An arginine projects from a helix of the target, among aromatic side chains and a short way from a loop bearing glutamates. The target is a stress-response A/B barrel domain-containing protein from Gammaproteobacteria, possibly just one domain of it, and the binder is an antibody Fv. All structures and binding effects here come from calculation rather than experiment.

Target sequence: MFHMLSCFNLKSGVTINDFQKALAILDAHLKDINMLYSTGNIGRRKRYRIMDTDDERSHEYFFVMTFSDLSQCDRSIEYVYSEEEPGYSIHRAVWTKVDNPIFICWEDI

Starting Fv: VH: EVQLVESGGGLVQPGGSLRLSCAASGFKIIHFELHWVRQAPGKGLEWVASIDDLINSKSYADSVKGRFTISADTSKNTAYLQMNSLRAEDTAVYYCARARFVFSRGRSGSFEEVLDYWGQGTLVTVSS VL: DIQMTQSPSSLSASVGDRVTITCRASQSISNSLAWYQQKPGKAPKLLIYSASSLQSGVPSRFSGSRSGTDFTLTISSLQPEDFATYYCQQSYSSRYTFGQGTKVEIK

A model of the two together, with the target as the first chain:
Amino acid sequence: MFHMLSCFNLKSGVTINDFQKALAILDAHLKDINMLYSTGNIGRRKRYRIMDTDDERSHEYFFVMTFSDLSQCDRSIEYVYSEEEPGYSIHRAVWTKVDNPIFICWEDI
Amino acid sequence: EVQLVESGGGLVQPGGSLRLSCAASGFKIIHFELHWVRQAPGKGLEWVASIDDLINSKSYADSVKGRFTISADTSKNTAYLQMNSLRAEDTAVYYCARARFVFSRGRSGSFEEVLDYWGQGTLVTVSS
Amino acid sequence: DIQMTQSPSSLSASVGDRVTITCRASQSISNSLAWYQQKPGKAPKLLIYSASSLQSGVPSRFSGSRSGTDFTLTISSLQPEDFATYYCQQSYSSRYTFGQGTKVEIK
Repeated sequence: MFHMLSCFNLKSGVTINDFQKALAILDAHLKDINMLYSTGNIGRRKRYRIMDTDDERSHEYFFVMTFSDLSQCDRSIEYVYSEEEPGYSIHRAVWTKVDNPIFICWEDI
Repeated sequence: EVQLVESGGGLVQPGGSLRLSCAASGFKIIHFELHWVRQAPGKGLEWVASIDDLINSKSYADSVKGRFTISADTSKNTAYLQMNSLRAEDTAVYYCARARFVFSRGRSGSFEEVLDYWGQGTLVTVSS
Repeated sequence: DIQMTQSPSSLSASVGDRVTITCRASQSISNSLAWYQQKPGKAPKLLIYSASSLQSGVPSRFSGSRSGTDFTLTISSLQPEDFATYYCQQSYSSRYTFGQGTKVEIK
């Protein structure tokens, strides 16, 4: 499987509940058209003892999207940036809510 | 095909009001940011205002804040710029533009809106 | 607001010349910079977005680059139809700002 971690903060005045609602719509749509395998739960960063060792990043929220393979991820990315509706607007509604996102991808061994 | 057609420009006295329209075709305005950008005679481009009706967001340049109001009627696929308390320095060609949502890659990524389609413009002249 | 300082204000060049226009941001804007071309009596046209991405339908002789807060538009081989004024614009802030413009005159 192929995975994409999203690390982000919310824009001023945006609640995590607002983000979750927008993300749920994106998740449901992409799964319906076979362009996403799953979306994990949103996590809030916890400074867990000495194990949270990253002093450089200030991202408060994290989640993972999982794709069946790299090909599914490629089709999904092409679709959401293609201006084709409803994917364009649904994707834009999620990412206009965040500041300074970082995306980290990996595939299962 | 994507088109934007501005209308409602003309001659107006200082302190007067005018409403500009931007009729869109080839796309639905609810899905895109719409922007007003103006250009005074012989001068450069100045961003004026934007609206994102999908998320109920509006932004204004300091030079027009409190005097201008951007709005949209999605049933008519048309955006508007209500201009009140007009001044001589508001004299310009007013362009309507559509923004496209993109991700800007780099050391610190960002989402941004880029003005990919523009109308022909409408002239507003503020003169005694 | 983020100030965009563009140079030169004008230039004159021959067909086939390499032309370079620069734009400096008053703060870091990452890659959130666009370049526009405006011909006399016409609306601006998007050339480059995200500092270096070529807009669809724009000739490959146009390119953009970034070094820190300095951005460059390059025309590798100037053509007669490239007579225009060029503007940079930052989209890092929701309050967009443009450079002052660079007028390119063809000999």

Antibody residues carry H: for the heavy chain or L: for the light, and target residues, such as that arginine, R92, have no prefix. Numbering is sequential along each chain. Each design edits the baseline, the best design so far, and is compared with it.

Q: At the start, H:F32 in CDR-H1 rests against Y88, and H:D116 in CDR-H3 lies near the like-charged E83. What does H:F32Y + H:D116P do?

A: It is predicted to boost binding and becomes the baseline. Tyrosine keeps the Y88 contact and adds a hydrogen bond to the E83 backbone, while proline has no lasting target contact. The new bond, relief from charge repulsion, or both could be responsible.

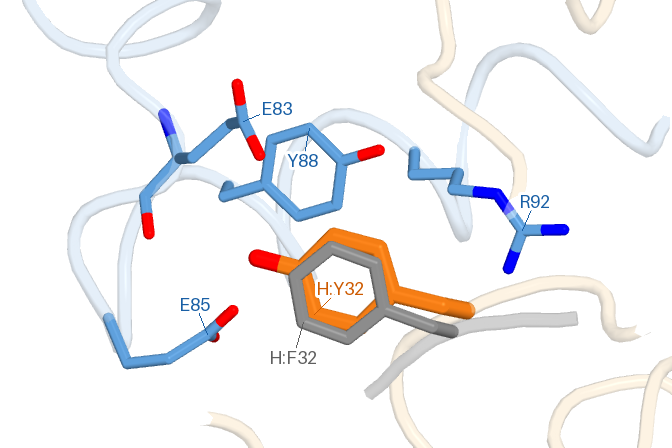
H:F32Y beside E83, E85, Y88 and R92, with the old side chain gray, the new one orange and target residues blue. Here and below, any dashes link polar atoms that lie close in one sampled model; the discussion ignores those that don't recur across predictions.

Q: In CDR-H3, H:R100 leans on E83, H:R105 has no stable target contact, and H:E113 forms a salt bridge with R92. How does H:R100G + H:R105K + H:E113F fare?

A: The predicted loss is large, and the baseline stands. The antibody can no longer be placed reliably, so its new contacts are unknown. Removing side chains that meet both E83 and R92 is a plausible cause, though the edits cannot be separated.

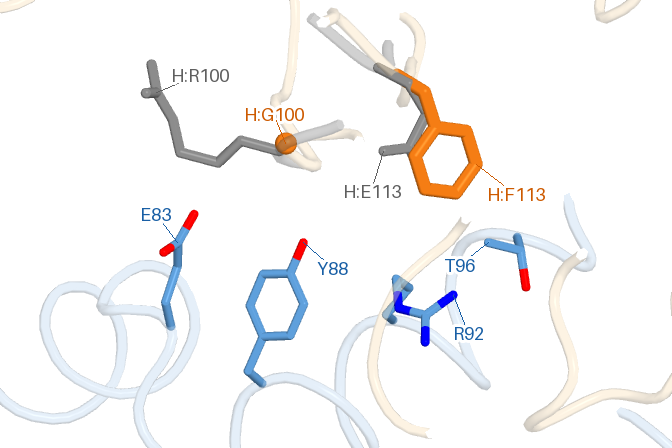
H:E113F and H:R100G with E83, Y88, R92 and T96.

Q: H:Y32 lies against Y88 and hydrogen-bonds to the E83 backbone. What happens with H:Y32D?

A: The modelled interaction gets weaker, so tyrosine stays. Aspartate hydrogen-bonds to Y88, and the salt bridge to E83 passes from H:R98 to H:R100. Despite some new contacts elsewhere, losing the ring and placing an acid near E83 and E85 probably costs more.

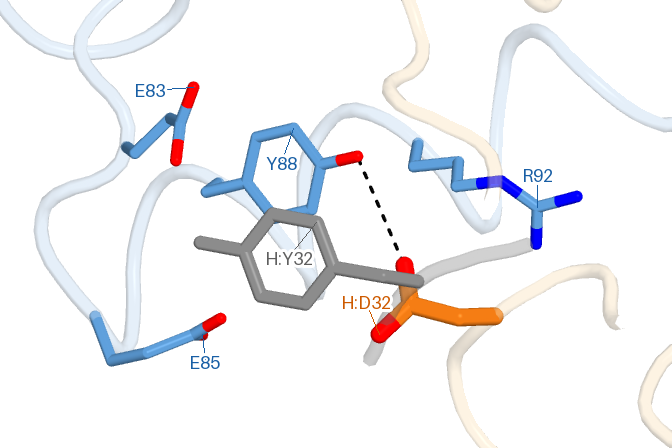
H:Y32D among E83, E85, Y88 and R92.

Q: H:I55 in CDR-H2 touches T96. What comes of H:I55T?

A: This design is expected to be a stronger binder and becomes the baseline. Threonine still touches T96, while H:L54 gains contact with R92 and H:H31 loses a backbone hydrogen bond to it. A smaller, more polar side chain may suit this spot, but the contacts offer no clear explanation.

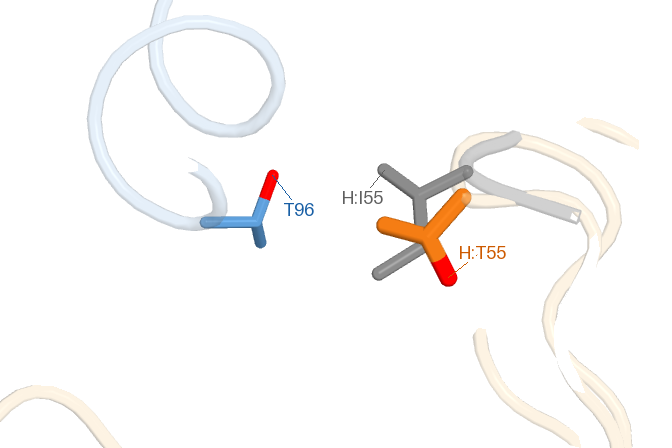
H:I55T next to T96.

Q: H:L54 covers R92 and A93, H:R100 meets E83, and H:F111 in CDR-H3 sits against W95, P101 and F103. What about H:L54R + H:R100K + H:F111V?

A: It is predicted to bind much worse and is dropped. Lysine makes a salt bridge with E83, but H:R54 finds no stable partner and valine no longer reaches F103. H:F101 also shifts from W95 and T96 toward H91. Lost nonpolar contact and a positive charge introduced near R92 may both contribute.

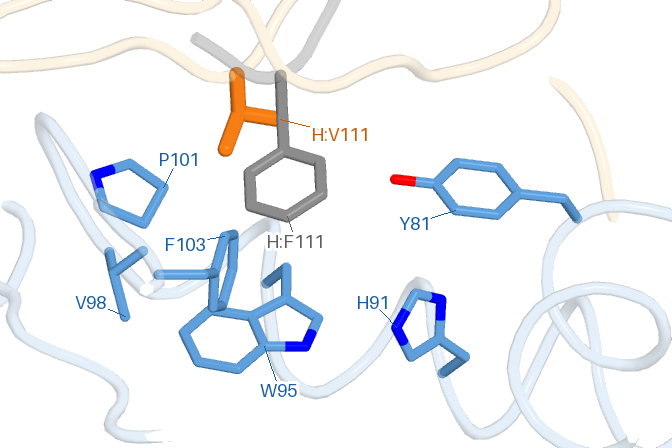
H:F111V with Y81, H91, W95, V98, P101 and F103.

Q: H:Y32 contacts Y88 and now hydrogen-bonds to both E85 and the E83 backbone. H:F101 in CDR-H3 nestles among Y88, R92, W95 and T96, with a backbone hydrogen bond to Y88. Where does H:Y32Q + H:F101L lead?

A: To a predicted loss, leaving the baseline unchanged. Glutamine hydrogen-bonds to E85 and S89 but gives up Y88, and H:H31 loses its contacts with E85 and S89. Leucine keeps Y88 and R92 but misses W95 and T96. The rings probably cover this helix better than their replacements.

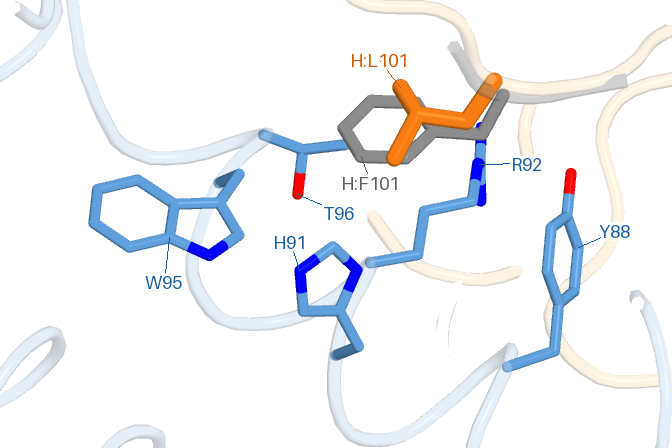
H:F101L with Y88, H91, R92, W95 and T96.

Q: H:H31 in CDR-H1 touches E85 and S89, hydrogen-bonding to the serine, and H:F103 in CDR-H3 meets the target's own F103. What is the effect of H:H31Q + H:F103M?

A: The pair is predicted to diminish binding and is not kept. Both new side chains touch the same partners, but the S89 hydrogen bond is gone. That loss, or trading rigid rings for flexible chains, may explain the result.

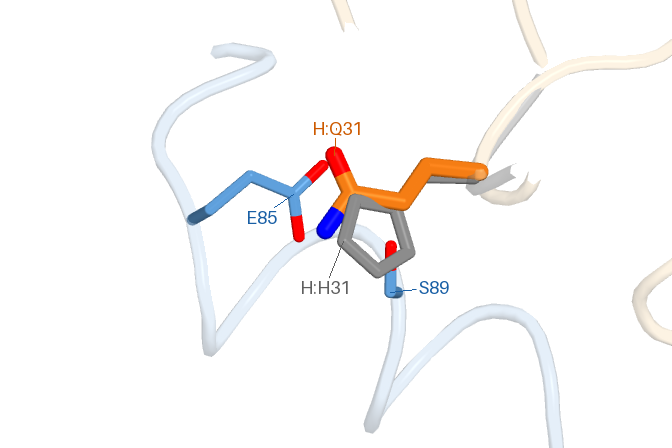
H:H31Q beside E85 and S89.

Q: H:E113 pairs its charge with R92. What does H:E113L do by itself?

A: The modelled interaction gets much weaker, and glutamate stays. Leucine makes no lasting target contact, and a regained backbone hydrogen bond between H:H31 and R92 does not compensate. With only one edit involved, the lost salt bridge is the likely cause.

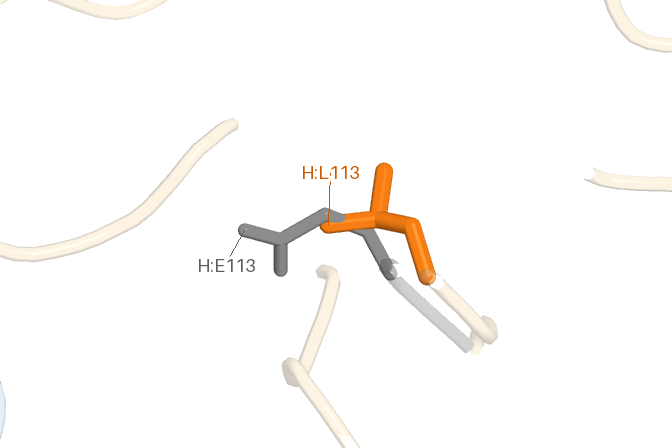
H:E113L, with the old binder laid onto the new pose and no target residue near enough to draw.

Q: H:F101 sits among Y88, R92, W95 and T96, while H:Y117 at the end of CDR-H3 touches and hydrogen-bonds to E83. How does H:F101N + H:Y117P turn out?

A: It is expected to be a far weaker binder and is set aside. No trustworthy binding arrangement emerges. Asparagine is a small, polar substitute for a ring, and proline cannot supply tyrosine's hydrogen bond, so either edit could be responsible.

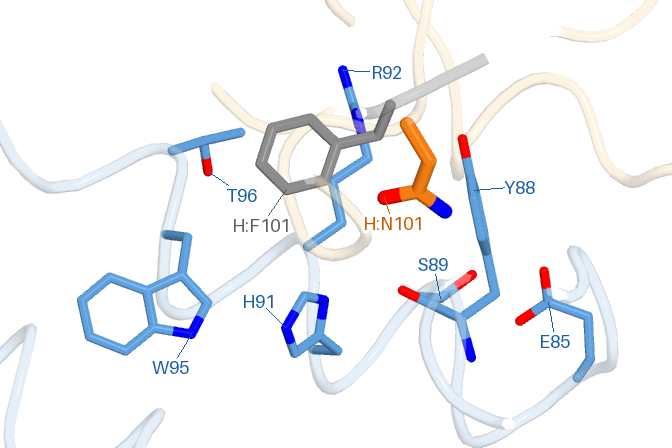
H:F101N laid onto the earlier design's pose, with E85, Y88, S89, H91, R92, W95 and T96.

Q: H:E33 in CDR-H1 also forms a salt bridge with R92. What follows from H:E33D?

A: A large predicted loss, so the baseline holds. The salt bridge survives, and the only contact lost is between H:T55 and T96. The shorter acid may have to pull the loops out of position to reach R92, but the contacts do not explain so large a drop.

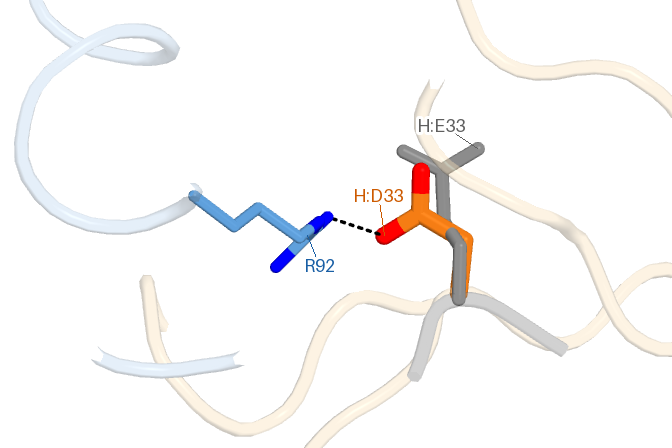
H:E33D facing R92.

Q: H:F103 lies against F103 on a target strand. What does H:F103L change?

A: Predicted binding stays about the same, and the baseline keeps phenylalanine. Leucine holds the F103 contact and also touches Y81, suggesting that a nonpolar side chain here need not be aromatic.

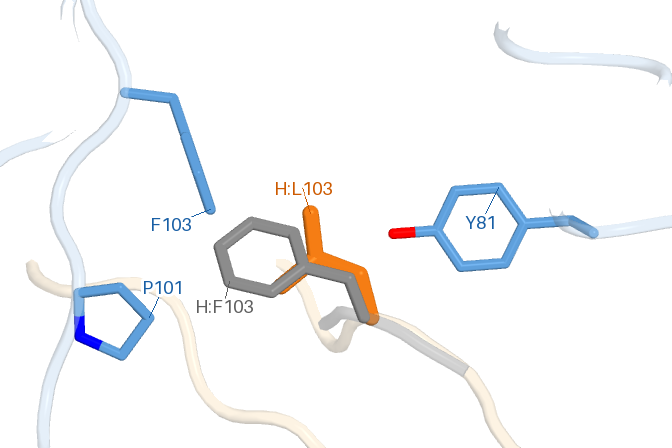
H:F103L with Y81, P101 and F103.

Q: H:Y32 engages E83, E85 and Y88, H:E33 pairs with R92, and H:F103 meets F103. How does H:Y32F + H:E33I + H:F103L compare?

A: It is predicted to bind worse and is not adopted. H:F32 touches E83 and Y88 without hydrogen bonds, isoleucine only grazes R92, and leucine still meets F103. Since H:F103L alone is neutral, the lost polar interactions are the likelier cause. The drop is smaller than with H:E33D, so the salt bridge cannot be the whole story at H:33.

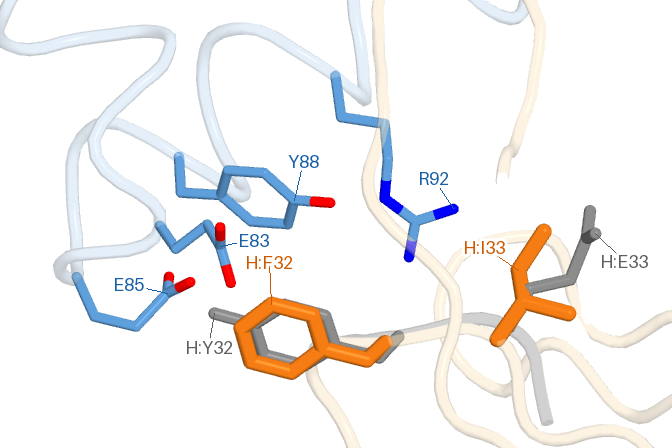
H:Y32F and H:E33I with E83, E85, Y88 and R92.

Q: H:I30 in CDR-H1 has no regular target contact, and H:G109 in CDR-H3 just brushes N100 and P101. What does H:I30E + H:G109P bring?

A: A predicted gain, and both edits enter the baseline. Proline settles against I102, glutamate stays clear of the target, and H:H31 regains its backbone hydrogen bond to R92. Proline may add nonpolar contact while stiffening the long loop, though neither edit is tested alone.

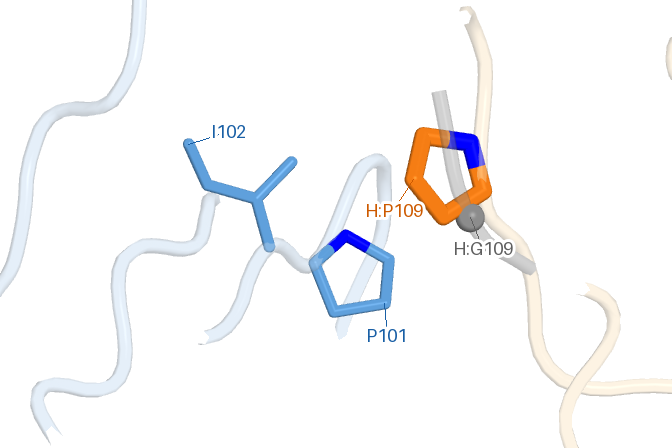
H:G109P beside P101 and I102.

Q: In CDR-H3, H:V102 skims Y81 and H:R107 has no settled target contact; nor does L:S91 in CDR-L3. What happens with H:V102I + H:R107E + L:S91I?

A: The modelled interaction gets stronger, making this the baseline. H:I102 still only skims Y81, and the other new residues make no lasting target contact. Elsewhere H:F101 gains H91, while H:H31 loses its backbone bond to R92. The effect may come indirectly through loop shape or charge, as the edited residues' contacts do not account for it.

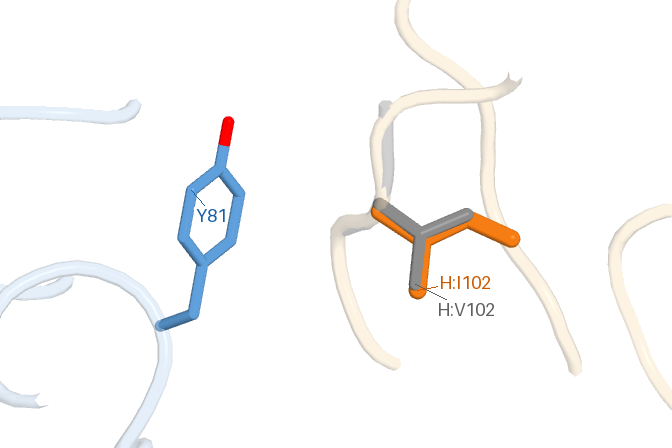
H:V102I near Y81.

Q: H:H31 rests on E85 and S89, and H:A99 in CDR-H3 makes glancing contact with Y88. What is the result of H:H31K + H:A99L?

A: The design is expected to be a much weaker binder and is discarded. Its placement on the target is too uncertain to read contacts from. Lysine might seem a natural partner for E85, but it may fit poorly, or leucine may crowd the base of CDR-H3.

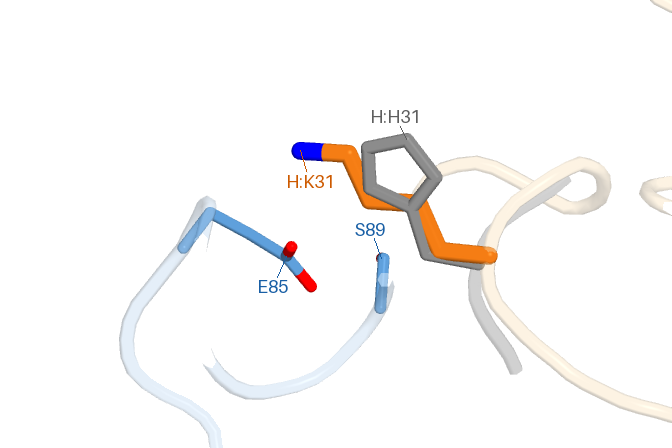
H:H31K with E85 and S89.

Q: H:F103 touches F103, H:F111 spans W95, P101 and F103, and H:E113 pairs with R92. How does H:F103L + H:F111W + H:E113D do?

A: It is predicted to diminish binding, and the baseline remains. Leucine keeps F103 and tryptophan extends to Y81 and H91, but H:F101 loses H91 and aspartate no longer holds R92. The missing salt bridge is a likely contributor, consistent with H:E113L, so tryptophan's own effect remains unclear.

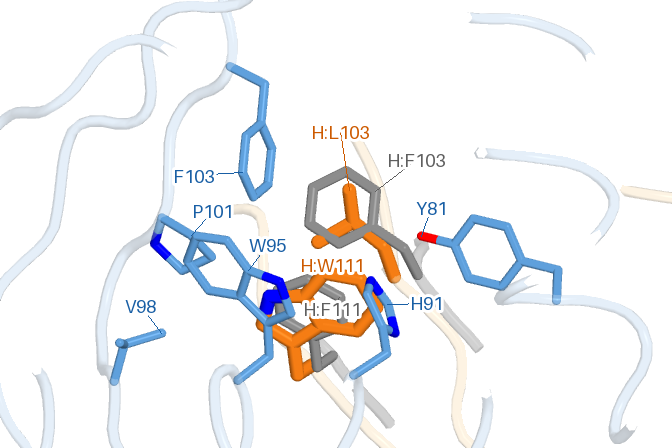
H:F111W and H:F103L with Y81, H91, W95, V98, P101 and F103.

Q: H:Y32 lies on Y88 and hydrogen-bonds to the E83 backbone, while H:F111 covers W95, P101 and F103. What comes of H:Y32W + H:F111M?

A: The predicted loss is large, and neither edit is kept. Tryptophan touches E83 and Y88 but hydrogen-bonds to E85 instead of the E83 backbone. Methionine keeps phenylalanine's partners, while H:H31 loses E85 and H:F101 loses H91. A bulkier ring or a more flexible chain may fit less snugly, though such modest contact changes do not fully explain the drop.

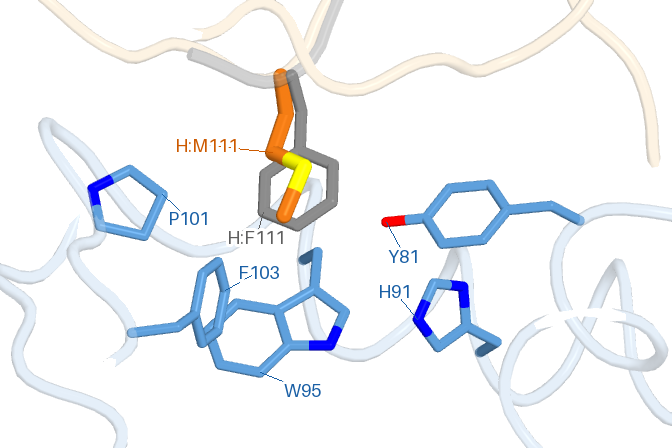
H:F111M with Y81, H91, W95, P101 and F103.

The best design overall carries H:I30E + H:F32Y + H:I55T + H:V102I + H:R107E + H:G109P + H:D116P + L:S91I. It is predicted to bind far better than the starting antibody, and its interface is modelled with confidence.

Final Fv: VH: EVQLVESGGGLVQPGGSLRLSCAASGFKIEHYELHWVRQAPGKGLEWVASIDDLTNSKSYADSVKGRFTISADTSKNTAYLQMNSLRAEDTAVYYCARARFIFSRGESPSFEEVLPYWGQGTLVTVSS VL: DIQMTQSPSSLSASVGDRVTITCRASQSISNSLAWYQQKPGKAPKLLIYSASSLQSGVPSRFSGSRSGTDFTLTISSLQPEDFATYYCQQIYSSRYTFGQGTKVEIK

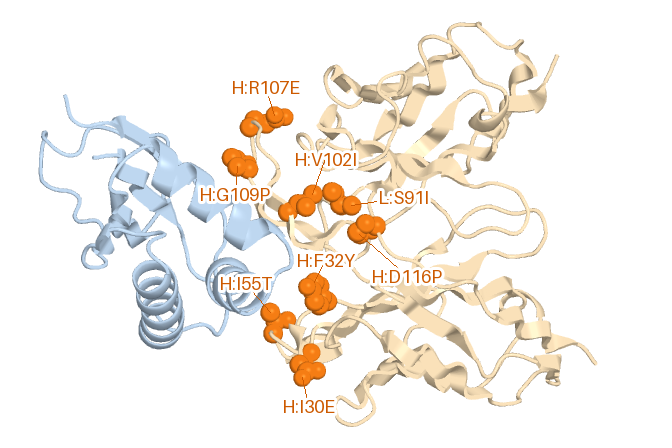
The whole final complex, with the target pale blue, the binder pale orange and side chains that differ from the start as orange spheres.

For this target, the predictions favor a heavy chain that meets R92 with acids and the surrounding surface with rings. H:E113 and H:D52 form salt bridges with R92, and glutamate is also preferred at H:33. H:F101 fits among Y88, H91, R92, W95 and T96, while H:F111 covers W95, P101 and F103. Either phenylalanine or leucine serves at H:103.

Along the acidic loop, the predictions favor tyrosine at H:32, which combines contact with Y88 and a hydrogen bond to the E83 backbone. H:R98, H:R100 and H:Y117 attend E83, and H:H31 rests on E85 and S89. H:L54 against R92 and A93, H:T55 against T96 and H:P109 against I102 complete the interface.

The predictions argue against shortening or removing the glutamates facing R92 and against placing acids near E83. Replacing H:F101 or H:F111 also looks risky, although those edits are only seen in combination with others.